Student: The target is phosphate acetyltransferase from Enterobacteriaceae, possibly a single domain of it: MSRTIMLIPTGTSVGLTSVSLGVIRAMERKGVRLSVFKPIAQPRSGGDAPDQTTTIVRASSSTTTAAEPLKMSHVESLLSSNQKDVLMEEIIANYHANTQDAEVVLVEGLVPTRKHQFAQALNFEIAKNVER

The starting antibody Fv, numbered sequentially along each chain, is: VH: EVKLDETGGGLVQPGRPMKLSCVASGFDFSSYRMNWVRQSPEKGLEWVAQISSGFSGVETYYSDSVKGRFTISRDDSKSSVYLQMNNLRVEDMGIYYCTGQYAEYEYWGQGTSVTVSS VL: DVVMTQTPLSLPVSLGDQASISCRSSQSLDVGYYYNFLRWYLQKPGQSPKVLIYKVSNLYSGVPDRFSGSGSGTDFTLKISRVEAEDLGVYFCSQSINRTLTFGGGTKLEIK

Tutor: All the structures and effects we discuss are computed predictions, not measurements.

Student: What does VH Y102F+Y105L do?

Tutor: Predicted affinity is much higher, so both swaps stay. In CDR-H3, Phe102 loses the tyrosine's hydrogen bond to target Asn129 but still packs against target Glu89 and Ile92, suggesting that the ring matters more than the hydroxyl. VH Tyr105 only grazed the target, and leucine makes no lasting contact. VH Ser53 and Ser56 also gain hydrogen bonds, though neither swap can be credited alone.

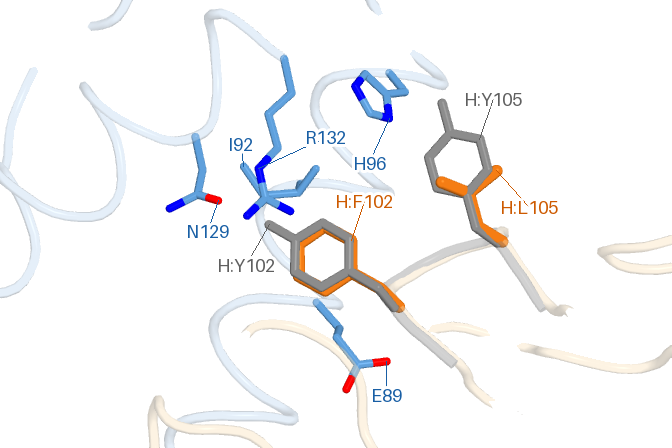
VH Y102F+Y105L near target Glu89, Ile92 and Asn129, with old side chains gray, new ones orange and target residues blue. The close-ups each come from a single predicted structure, whose polar contacts are dashed; the description keeps to bonds found in a majority of the models.

Student: And VH S53I+S56N, on top of that?

Tutor: This is predicted to weaken binding greatly, and no reliable pose emerges. In CDR-H2, Ser53 hydrogen-bonded through its backbone to target Asp85, while Ser56 bonded to the target backbone at Asn82, Lys84 and Asp85. Larger side chains may not fit so close an approach.

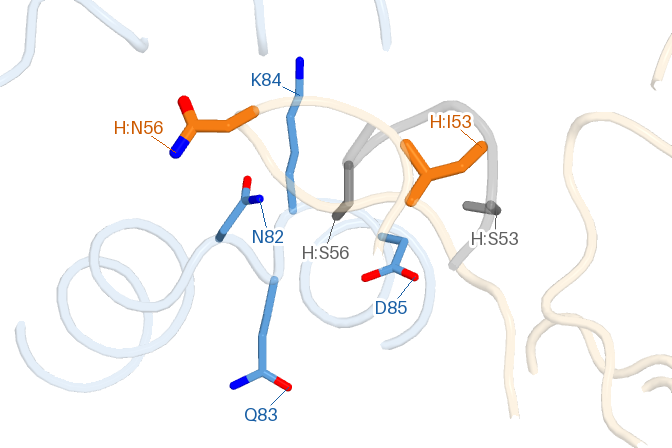
VH S53I+S56N laid onto the earlier pose, beside target Asn82, Lys84 and Asp85.

Student: What about VH R33F+S56R?

Tutor: Again predicted affinity is far lower, with no trustworthy pose. Arg33 in CDR-H1 formed a salt bridge with target Glu89, which phenylalanine cannot do, and arginine is much bulkier than VH Ser56. Either change could be responsible.

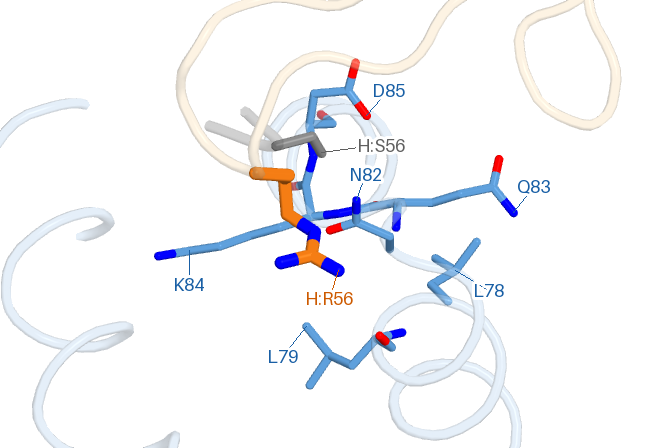
VH S56R laid onto the earlier pose, near target Asn82, Lys84 and Asp85.

Student: How does VH F55L+VL N98R fare?

Tutor: Predicted affinity is about the same, so the best design so far stands. Leucine in CDR-H2 touches the same target residues as phenylalanine: Lys84, Asp85, Met88 and Glu125. An aliphatic side chain apparently serves here too. VL position 98 makes no stable contact before or after.

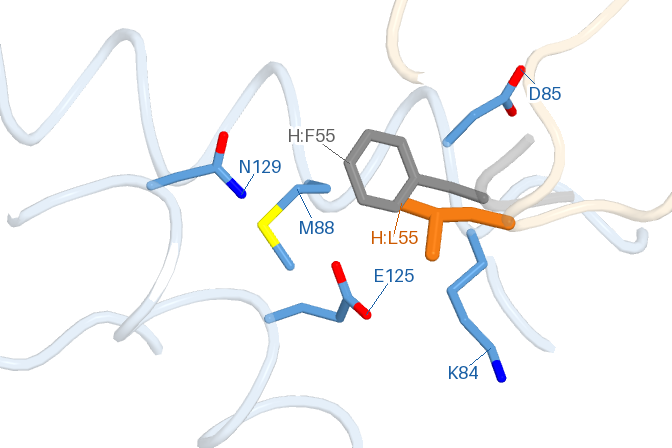
VH F55L with target Lys84, Asp85, Met88 and Glu125.

Student: And the mutant VH F55E+VL Y35K?

Tutor: It is predicted to weaken binding. VH Glu55 loses the phenylalanine's packing, plausibly because a carboxylate suits neither the target's greasy Met88 nor its acidic Asp85 and Glu125. In CDR-L1, Lys35 gives up the tyrosine's packing against target Glu90 and Ala93. VH Ser56 also loses its bonds to the target backbone.

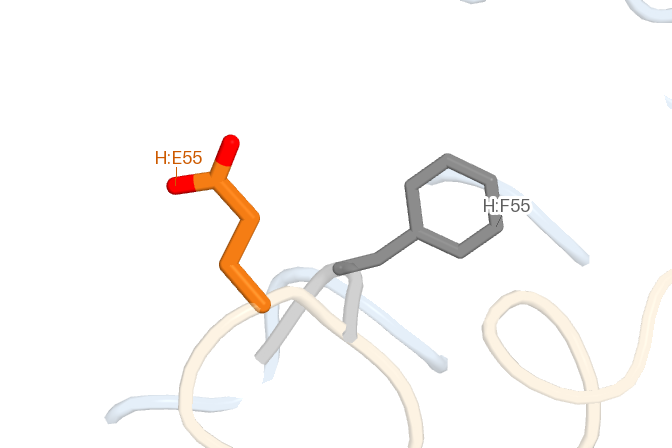
VH F55E, with the old binder laid onto the new pose and no target residue near enough to draw.

Student: What happens with VH A103G+VL Y35T?

Tutor: Predicted affinity is lower. Gly103 in CDR-H3 keeps the backbone hydrogen bond to target Glu89 but loses alanine's packing against Glu89 and Ala93. VL Thr35 merely brushes target Glu90, where tyrosine lay against it. Both swaps shrink a side chain, so lost packing is the likely cost.

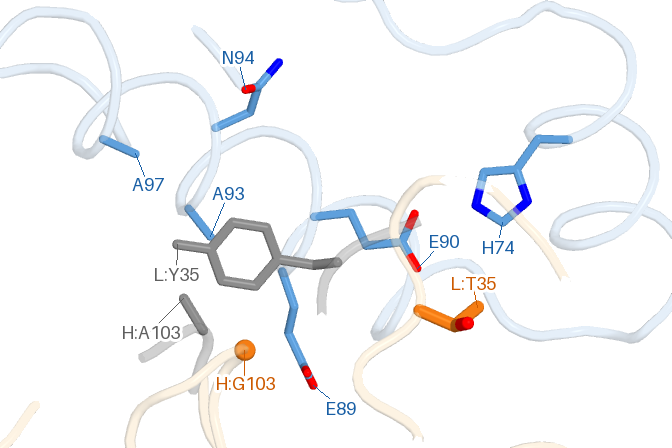
VH A103G+VL Y35T near target Glu89, Glu90 and Ala93.

Student: What does VH G54F+VL G32S give?

Tutor: The pair is predicted to strengthen binding and is carried forward. Neither glycine had a steady contact. Now Phe54 in CDR-H2 rests against target Arg132, a residue whose flat, charged end often pairs with rings, and Ser32 in CDR-L1 meets target His74. VH Phe55 trades target Lys84 for Ile92 and Asn129. Either swap may contribute.

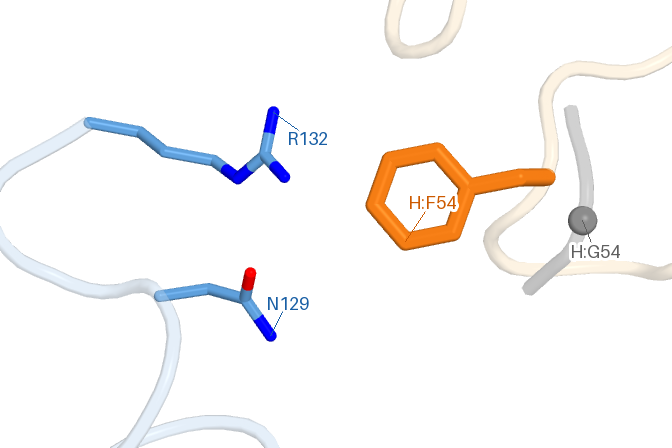
VH G54F beside target Asn129 and Arg132.

Student: And VH V58H+VL F37Y?

Tutor: Predicted affinity is higher, making this the best design so far. Phe37 in CDR-L1 hardly reached target Glu90, whereas tyrosine hydrogen-bonds to it. VH position 58 stays out of steady contact, so the added hydroxyl is the likelier cause, though it is not tested alone. VH Arg33 also gains packing against target Glu89, while VH Ser53 loses its bond to target Asp85.

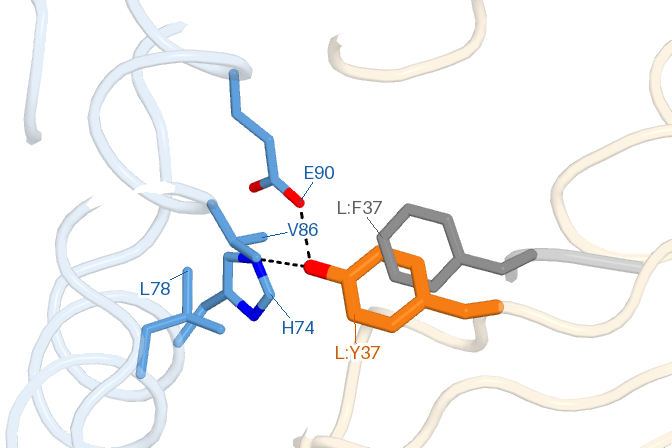
VL F37Y with target His74, Leu78, Val86 and Glu90.

Student: What about VH R33D+VL Y34G?

Tutor: Predicted affinity is much lower, and the complex has no dependable pose. VH Arg33 lay against target Asp85, Val86 and Glu89, salt-bridging the last. Aspartate would bring negative charge to that acidic patch. VL Tyr34 only skimmed target Lys71, so I suspect the lost arginine, although glycine could also loosen CDR-L1.

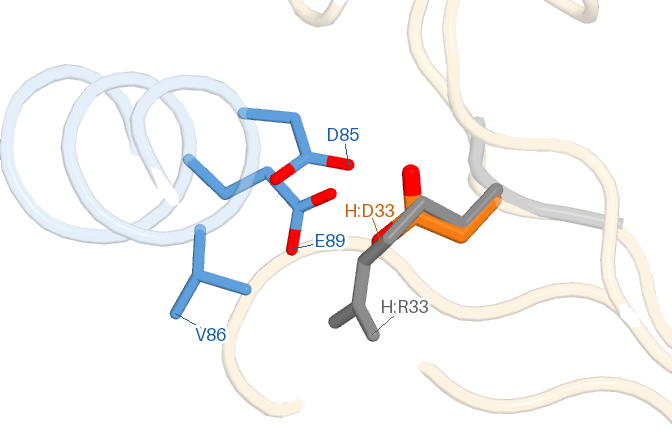
VH R33D laid onto the earlier pose, facing target Asp85, Val86 and Glu89.

Student: How about VH S30E+S31I?

Tutor: Predicted affinity hardly moves, and neither swap is kept. Both CDR-H1 serines grazed target Arg132. Glu30 now forms a salt bridge with it and Ile31 packs against it, but these contacts bring no evident gain.

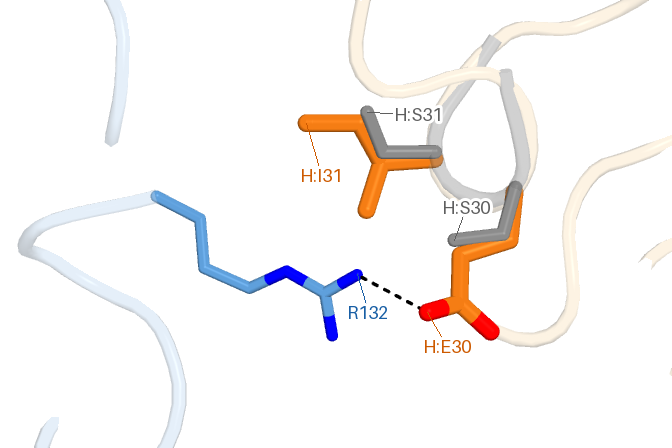
VH S30E+S31I beside target Arg132.

Student: And VH E104H+VL S96D?

Tutor: Binding is predicted to stay much the same. VH Glu104 had only a glancing contact with target Ala93, and histidine has no steady one. VL position 96 has none either way, which probably explains why changing these charges matters so little.

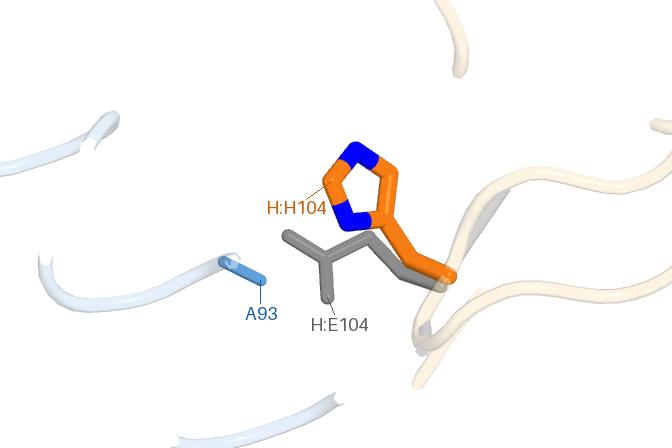
VH E104H near target Ala93.

Student: What does VH S30E+VL N36S do?

Tutor: It leaves predicted affinity essentially unchanged. VH Glu30 again bridges to target Arg132, while VL position 36 stays off the interface. Perhaps the charge pair only repays the cost of shedding water.

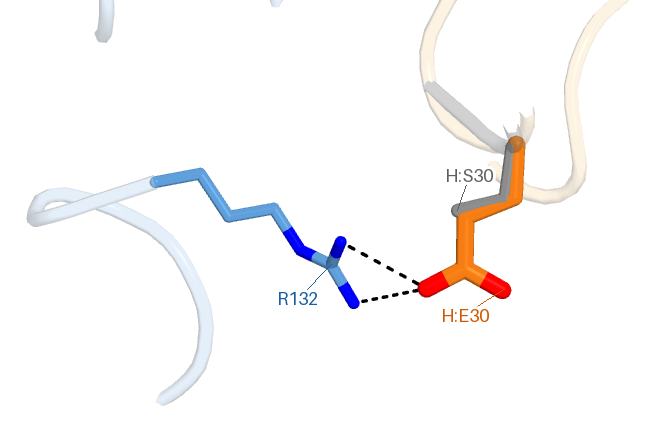
VH S30E with target Arg132.

Student: And VH S31I+Q101I?

Tutor: This mutant is also about level in predicted affinity. VH Ile31 again leans on target Arg132, and VH Ile101 scarcely reaches target Glu89, just like the glutamine. VL Tyr35 gains packing against target Glu90, without a clear benefit.

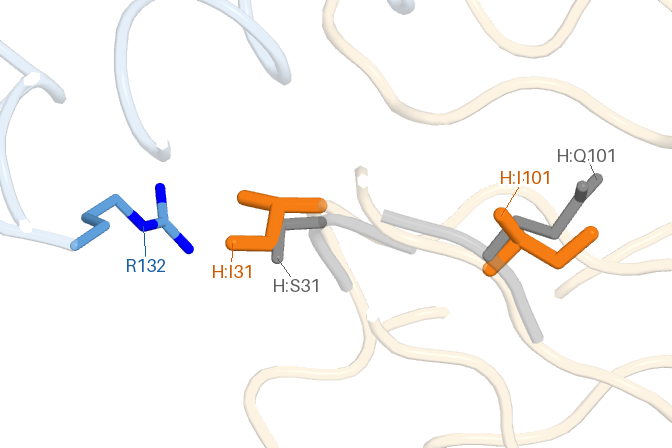
VH S31I+Q101I, with target Arg132 drawn.

Student: What happens with VH F55W+A103M?

Tutor: It is predicted to weaken binding sharply. VH Trp55 keeps the packing against target Asp85, Met88, Ile92 and Asn129 and adds a hydrogen bond to Glu125. VH Met103 keeps its backbone bond to target Glu89 and extends its packing to Glu90 and Ala93. The contacts do not explain the drop, though crowding by either larger side chain is possible.

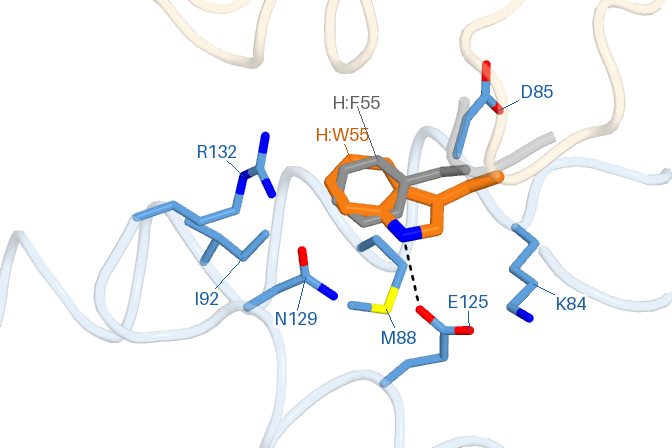
VH F55W among target Asp85, Met88, Ile92, Glu125 and Asn129.

Student: Which design comes out best overall?

Tutor: The one carrying VH G54F+V58H+Y102F+Y105L and VL G32S+F37Y. Its predicted affinity is far higher than the starting design's, and its interface is modelled with confidence: VH: EVKLDETGGGLVQPGRPMKLSCVASGFDFSSYRMNWVRQSPEKGLEWVAQISSFFSGHETYYSDSVKGRFTISRDDSKSSVYLQMNNLRVEDMGIYYCTGQFAELEYWGQGTSVTVSS VL: DVVMTQTPLSLPVSLGDQASISCRSSQSLDVSYYYNYLRWYLQKPGQSPKVLIYKVSNLYSGVPDRFSGSGSGTDFTLKISRVEAEDLGVYFCSQSINRTLTFGGGTKLEIK

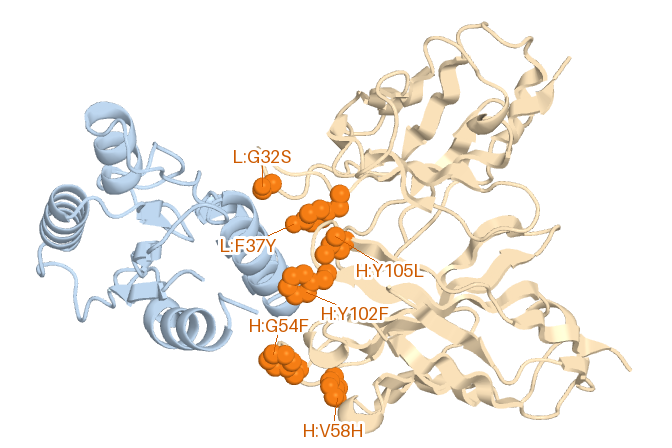
The whole final complex, with the target pale blue, the binder pale orange and side chains that differ from the start as orange spheres.

Student: So what does this target want from a binder?

Tutor: The predictions favor positive charges and hydrogen-bond donors facing its acidic helix. VH Arg33 pairs with target Glu89, VL Arg99 with Asp85, and VL Tyr37 with Glu90. Small residues suit the close approaches, with VH Ser56 at target Asp85 and VH Ala103 at Glu89.

They also favor hydrophobic packing around target Met88 and Ile92, from VH Phe102 and VH Phe55, where leucine seems tolerated. At the edges, VH Phe54 covers target Asn129 and Arg132, and VL Ser32 and Tyr35 meet target His74.

The modelled losses all come from paired swaps, but they argue against replacing VH Arg33 or VL Tyr35, enlarging VH Ser53 or Ser56, putting glutamate or tryptophan at VH position 55, and making VH Ala103 smaller or much larger. Further contacts to target Arg132 from VH positions 30 and 31 bring no clear predicted gain.